Tuning a minibinder against a bacterial Fis-like protein

A tyrosine sits in the middle of the binding site on the target, a putative Fis-like DNA-binding protein from bacteria. It projects from a helix, and the first helix of an 87-residue minibinder lies against it. Every structure and effect described here is a computed prediction, and none comes from a measurement.

The target sequence: MLTKECPLGGQLTNPQVSETQTLRDSVERSMNNYFAHLDGQDVTDVYDMVLSEVEAPLLETVMAYVKGNQTKASVLLGLNRGTLRKKLKQYGLL

The starting binder: SIARLQKIKPTFLFLLVLASEEPAAQSNPAIMREIEALMRENNALDLSSPSAARRLKRLIRRAYRLEKKAGSSESILRGMKMLEAQV

Predicted structure:
Amino acid sequence: MLTKECPLGGQLTNPQVSETQTLRDSVERSMNNYFAHLDGQDVTDVYDMVLSEVEAPLLETVMAYVKGNQTKASVLLGLNRGTLRKKLKQYGLL
Amino acid sequence: SIARLQKIKPTFLFLLVLASEEPAAQSNPAIMREIEALMRENNALDLSSPSAARRLKRLIRRAYRLEKKAGSSESILRGMKMLEAQV
């Protein structure tokens, strides 16, 4: 006995759906794609790898917003100045 | 050093995954095919080879040029340029 098929047949896939994604969805999709492409390779430090891809553009954008003022950036980000300077050096923004 | 390349190679793969998710790659099969070729070549790279650093740098430069021509986000372009410099 055949079960009924899903009634939505033709237009359910849309390769151009990135505009409705949240940041959370984007991270999840990217990580699933990454794991699928590892092809059995061993990896370490994935936590830092992923966070640095978010942290770098965050710092860059904030520094542009405050026109390079590190004191204003530290207050806005909630980081002490020493920590901010270390991260800026890490990402080549200083 | 081989330790440096061991961190760069998987990070480059991650950047390629991010690039594959950009609108330009999603809407252009030729761009997607090039990204997938770069992923395969990167995955096949033998880091113990004396030419490993040169080959990895060349792959990252190819990726950068592809993404620049495709009009990819500045974040992707900057990530690839920074990664190449670490090689």

The tyrosine is Y34. In the starting model, binder residues L13, F14 and V17 gather around it, and the backbone of binder P10 accepts its hydrogen bond. The binder's third helix meets target H37 and Q41, while its fifth reaches target E60 and Y91. Each variant is made from the running best, initially this design, and compared with it.

The first variant carries S72E, which changes a binder loop serine with no lasting target contact. Here the mutation is predicted to keep binding steady. The glutamate forms a hydrogen bond to the backbone of target M1, and the binder shifts its position. A chain end is often mobile, which may explain why this bond adds little. The starting design remains the running best.

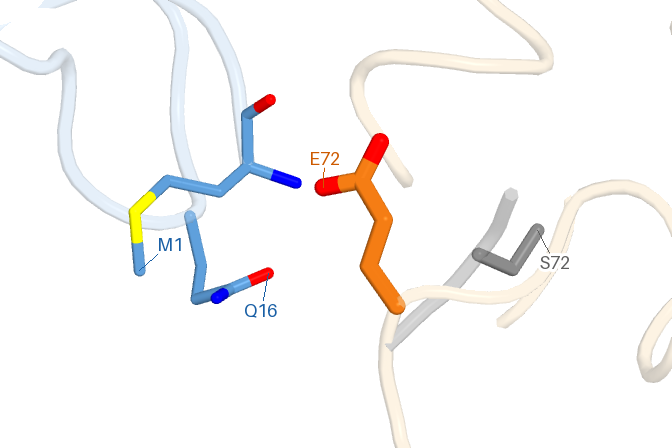
S72E is shown near target M1 and Q16, with the old side chain in gray, the new one in orange and target residues in blue. Here and below, any dashes link polar atoms that lie close in one sampled model; the discussion ignores those that don't recur across predictions.

S27K+L38I alters the binder's second and third helices at positions that do not engage the target. As a result of the pair, predicted affinity holds. Neither the lysine nor the isoleucine finds a steady partner on the target, so the interface presumably has nothing to gain, and both are dropped.

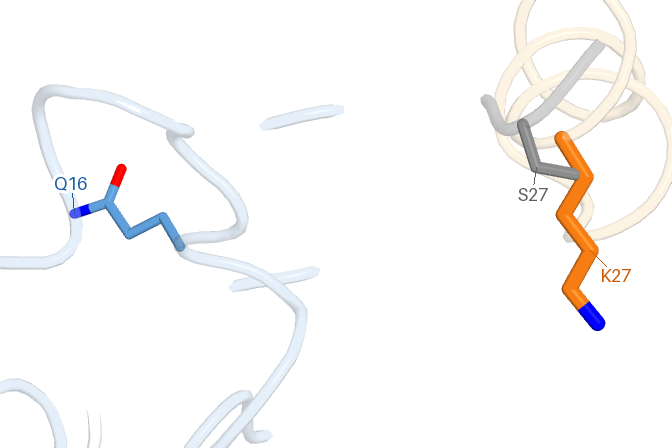
Binder mutation S27K is shown with target Q16.

S27K+R55K combines the same lysine with a charge-preserving exchange in the binder's fourth helix, where R55 also lacks a regular target contact. With these mutations, the binder is expected to grip the target about the same. Both lysines stay out of the interface, and neither is kept.

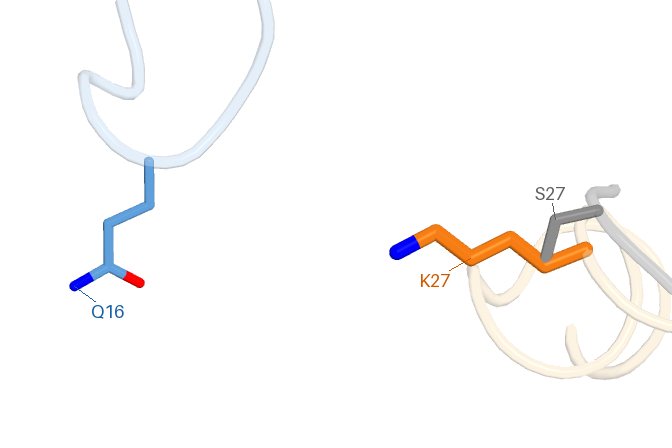
S27K, from the S27K+R55K variant, is shown with target Q16.

E67Q removes a negative charge from the binder's fourth helix, away from the contact surface. The mutation makes modelled binding essentially no different. The glutamine is as uninvolved with the target as the glutamate, suggesting that this charge alone matters little. The starting design still stands.

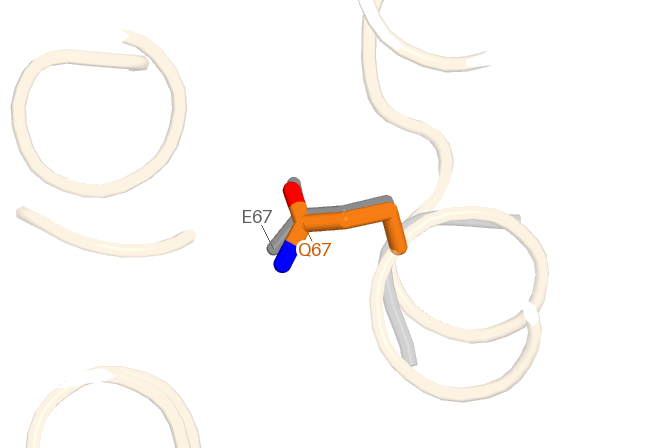
E67Q is shown on the binder, with no target residue close enough to draw.

E67Q+E74R repeats that mutation and reverses the charge of E74, a fifth-helix binder residue with no steady target contact. If the pair is applied to the binder, binding is predicted to go up. The new R74 forms a salt bridge with target E60, which already pairs with binder R78 in the starting model. Because E67Q alone changes little, the arginine is the likely source of the gain: a long, positive side chain suits an acidic neighbor that a glutamate would tend to repel. Both mutations enter the running best.

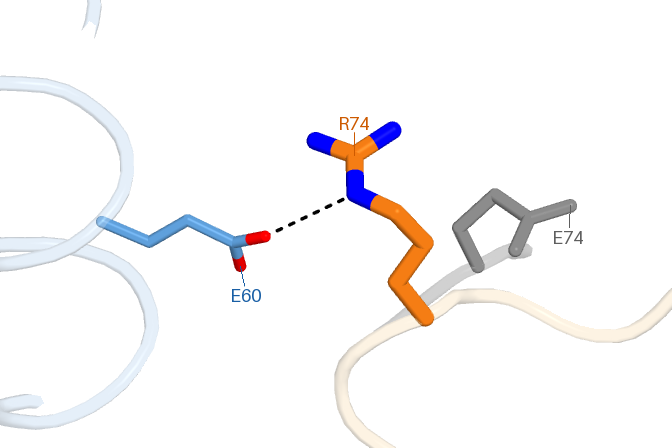
Binder mutation E74R is shown with target E60.

M82F replaces a methionine farther along the binder's fifth helix, where it rests against target Y91. The computed interaction between the target and this variant is largely unaffected. Phenylalanine leans on the same tyrosine, and its ring apparently offers no advantage over the flexible methionine, which stays.

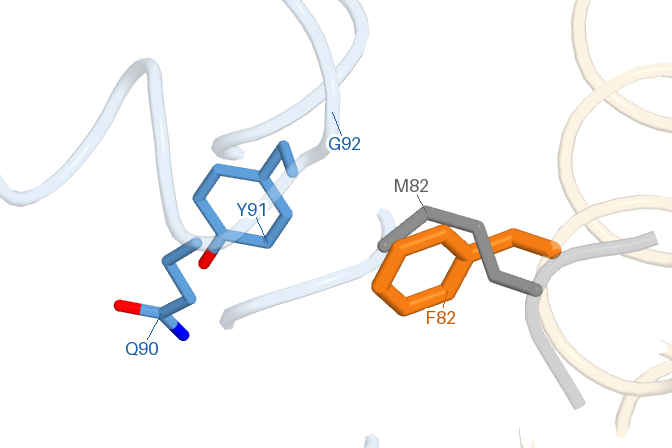
M82F is shown beside target Q90, Y91 and G92.

P10I+E21W changes two positions in the binder's first helix. P10 touches target V43 in addition to its backbone bond with Y34, while E21 lies against target S30 and hydrogen-bonds to S30 and N33. Here the mutations sharply lower predicted binding. The model no longer places the binder reliably, so no new contacts can be described. A bulky tryptophan cannot reproduce the hydrogen bonding of a carboxylate, and isoleucine may fit poorly where proline sits, but either or both could be responsible. The variant is discarded.

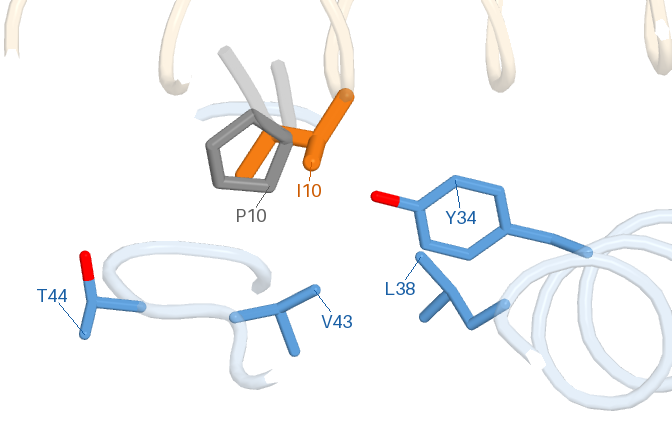
P10I is shown with target Y34, L38, V43 and T44.

M82R returns to the binder methionine beside target Y91, this time introducing a positive charge. As a result of the mutation, computed affinity holds. The arginine keeps the contact with Y91 and adds a salt bridge to target E53. The cost of stripping water from the charges and ordering a long side chain may cancel their attraction. A new salt bridge does not guarantee a gain, and M82 is retained.

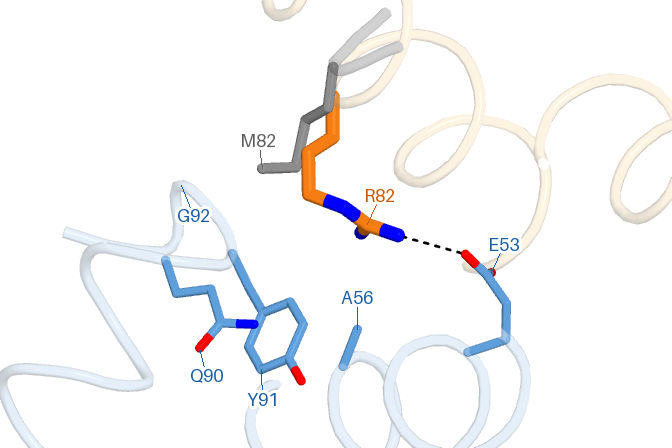
M82R is shown among target E53, A56, Q90, Y91 and G92.

T11I+F14M alters the middle of the binder's first helix. T11 touches target M49, and F14 nestles among target M31, Y34, M49, V50 and E53. With this pair, the binder is predicted to grip the target worse. I11 still meets M49, and M14 reaches M31, Y34 and M49 but no longer V50 or E53. Binder P10 also loses target V43, and fresh contacts from binder R78 to target L93 and binder M82 to target G92 do not compensate. A slender methionine plausibly fills this mostly nonpolar hollow less well than a ring, although the two mutations are not tested separately. Neither is kept.

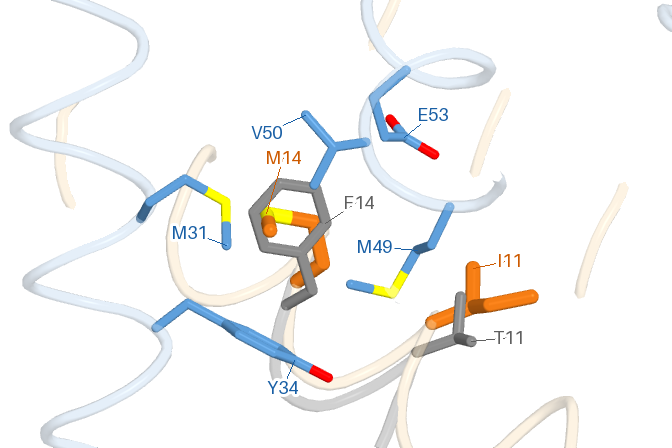
F14M and T11I are shown with target M31, Y34, M49, V50 and E53.

A19F enlarges a first-helix binder alanine that has no consistent contact with the target. The mutation makes predicted binding stronger. The phenylalanine has no such contact either, but in the fifth helix binder S75 gains a hydrogen bond to target E60, and binder R78 settles against target L93. The ring may adjust how the binder's helices sit together, though the contacts do not establish a mechanism. A19F joins the running best.

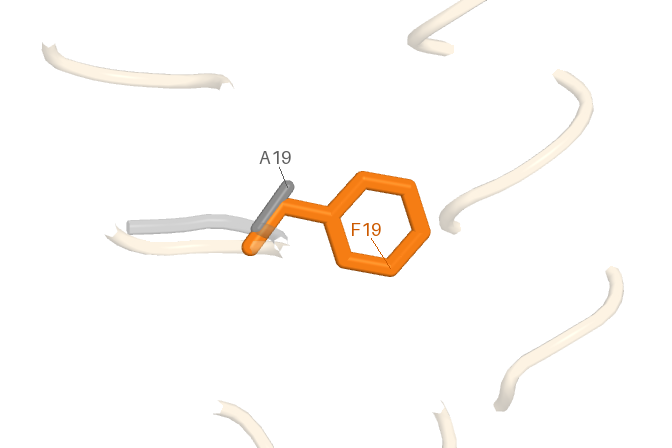
A19F is shown on the binder, with no target residue within drawing range.

L15K changes a first-helix binder leucine that, in the running best, lies against target E53. If this mutation is applied, binding is expected to go up. The lysine forms a salt bridge with E53, probably improving the match by giving a carboxylate a positive partner in place of a greasy one. The bridge from R82 to the same glutamate brings no predicted gain, so the placement of the charge seems to matter. L15K is carried forward.

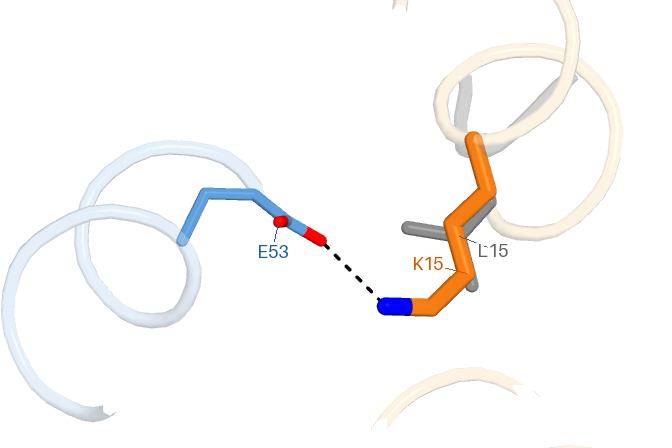
Binder mutation L15K is shown with target E53.

P10N+A24I replaces the binder proline next to target Y34 and V43, along with a second-helix alanine outside the interface. The modelled interaction between the target and this variant is about unchanged. N10 preserves both the backbone hydrogen bond to Y34 and the contact with V43, while I24 remains uninvolved. Proline thus appears dispensable, as is reasonable when the hydrogen bond comes from the main chain. The running best stays as it is.

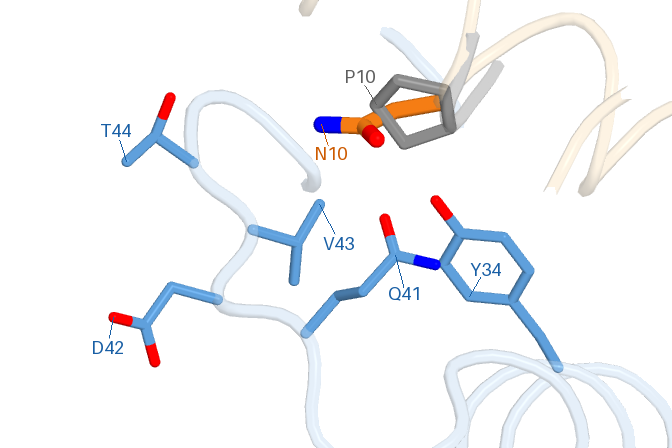
P10N is shown with target Y34, Q41, D42, V43 and T44.

Q86R adds a positive charge near the end of the binder's fifth helix, where the glutamine has no stable target partner. Here the mutation keeps predicted binding steady. The arginine finds no partner either, suggesting that extra positive charge is not enough by itself, and it is dropped.

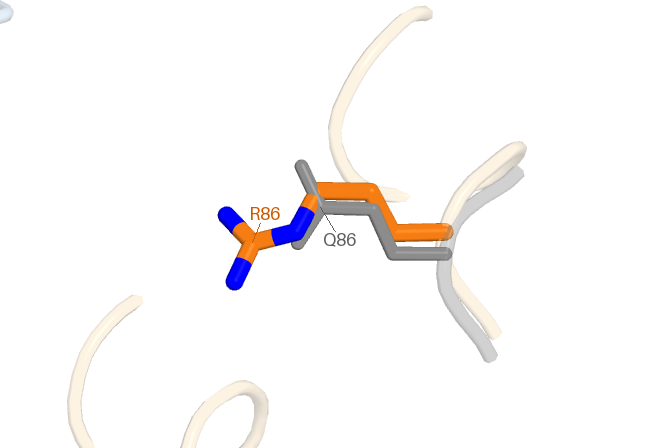
Q86R is shown on the binder, with no target residue near enough to appear.

N43Q lengthens a third-helix binder side chain that hydrogen-bonds to target Q41. As a result of the mutation, affinity is expected to hold. The glutamine bonds to the backbone of target H37 instead, in what looks like an even trade. N43 remains.

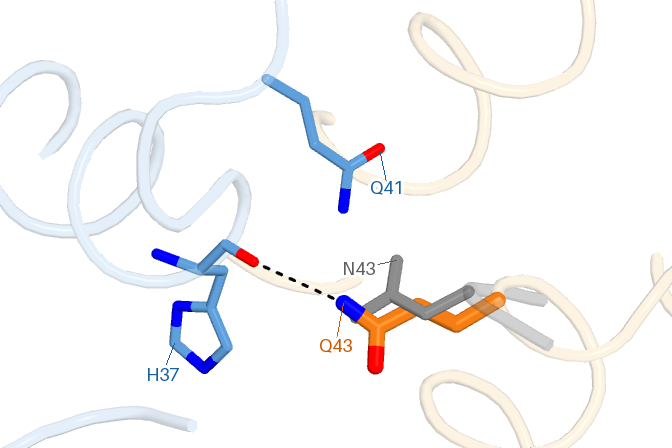
N43Q is shown with target H37 and Q41.

S27A removes the hydroxyl from the binder's second-helix serine, which still lies outside the interface. With this mutation, the modelled binder grips the target about the same. Alanine generally favors helices, but it makes no steady target contact here and is not adopted.

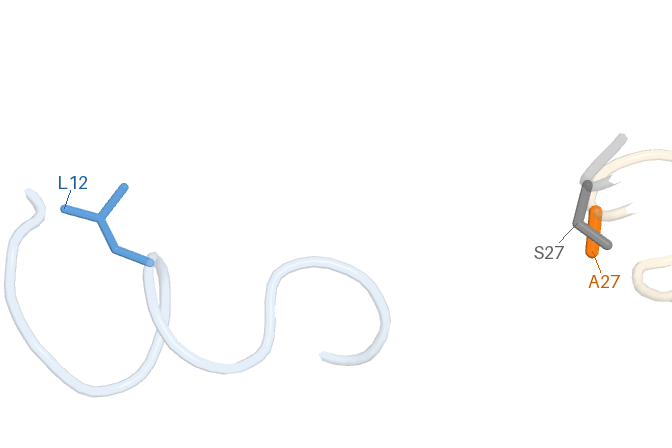
Binder mutation S27A is shown with target L12.

L13I+S27Y changes that serine again, together with the first-helix binder leucine that fits against target Y34, H37 and L38. The pair makes predicted binding weaker. I13 retains Y34 and H37 but loses L38, and binder V17 slips out of contact with Y34. Y27 does not engage the target. Isoleucine branches closer to the backbone than leucine, which may spoil the fit around the central tyrosine. The tolerance of position 27 for lysine and alanine also points toward L13I, though an effect of S27Y cannot be excluded. Both are discarded.

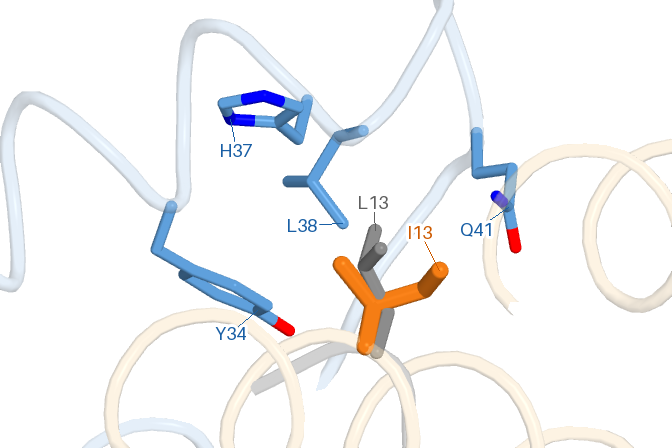
L13I is shown with target Y34, H37, L38 and Q41.

M82I puts a branched side chain in place of the binder methionine, which now touches target Y91 and G92. If the mutation is applied, computed binding stays flat. Isoleucine keeps Y91 and gives up G92. Every residue tried at this position reaches Y91, which may be why they perform alike. The methionine stays.

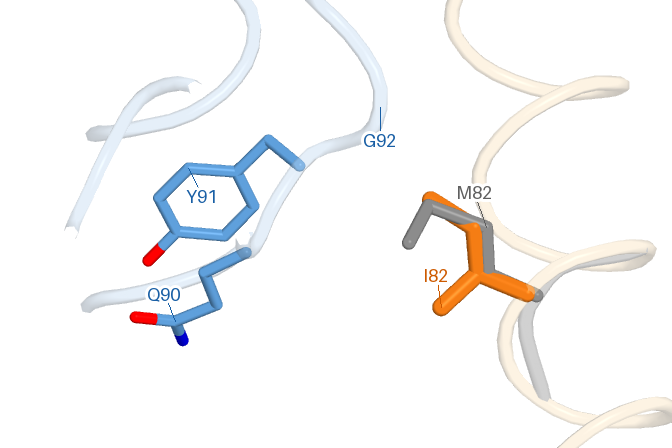
M82I is shown beside target Q90, Y91 and G92.

The best design overall is therefore L15K+A19F+E67Q+E74R. It is predicted to bind far better than the starting design, and its interface is modelled with confidence.

The final binder: SIARLQKIKPTFLFKLVLFSEEPAAQSNPAIMREIEALMRENNALDLSSPSAARRLKRLIRRAYRLQKKAGSSRSILRGMKMLEAQV

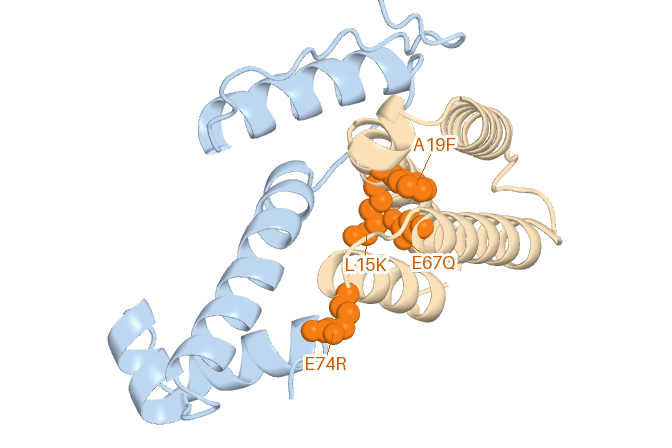
The whole final complex is shown with the target in pale blue, the binder in pale orange and the side chains that differ from the start as orange spheres.

The predictions favor a binder whose first helix fits closely around target Y34 and the nonpolar surface beside it. Binder position 14 suits an aromatic ring that reaches from target M31 to V50 and E53, and position 13 suits a leucine that extends to target L38. Binder T11, V17, L18 and M39 supply further packing. Polar contacts border this core: the backbone at binder position 10 bonds to target Y34, binder E21 to target S30 and N33, and an amide at binder position 43 to target Q41 or H37.

The target's acidic residues are best met by well-placed positive side chains. In the final model, binder K7 pairs with target D45, binder K15 with target E53, and binder R78 with target E60, which binder S75 also reaches. Arginine is favored at binder position 74 too, although its bridge to E60 is not a steady feature of the final model. Phenylalanine at position 19 appears to help indirectly, while position 82 accepts varied side chains against target Y91.

The predictions argue against disturbing the first helix's existing fit, as in T11I+F14M, L13I+S27Y and especially P10I+E21W, and they offer no reward for adding a charge that has no partner on the target.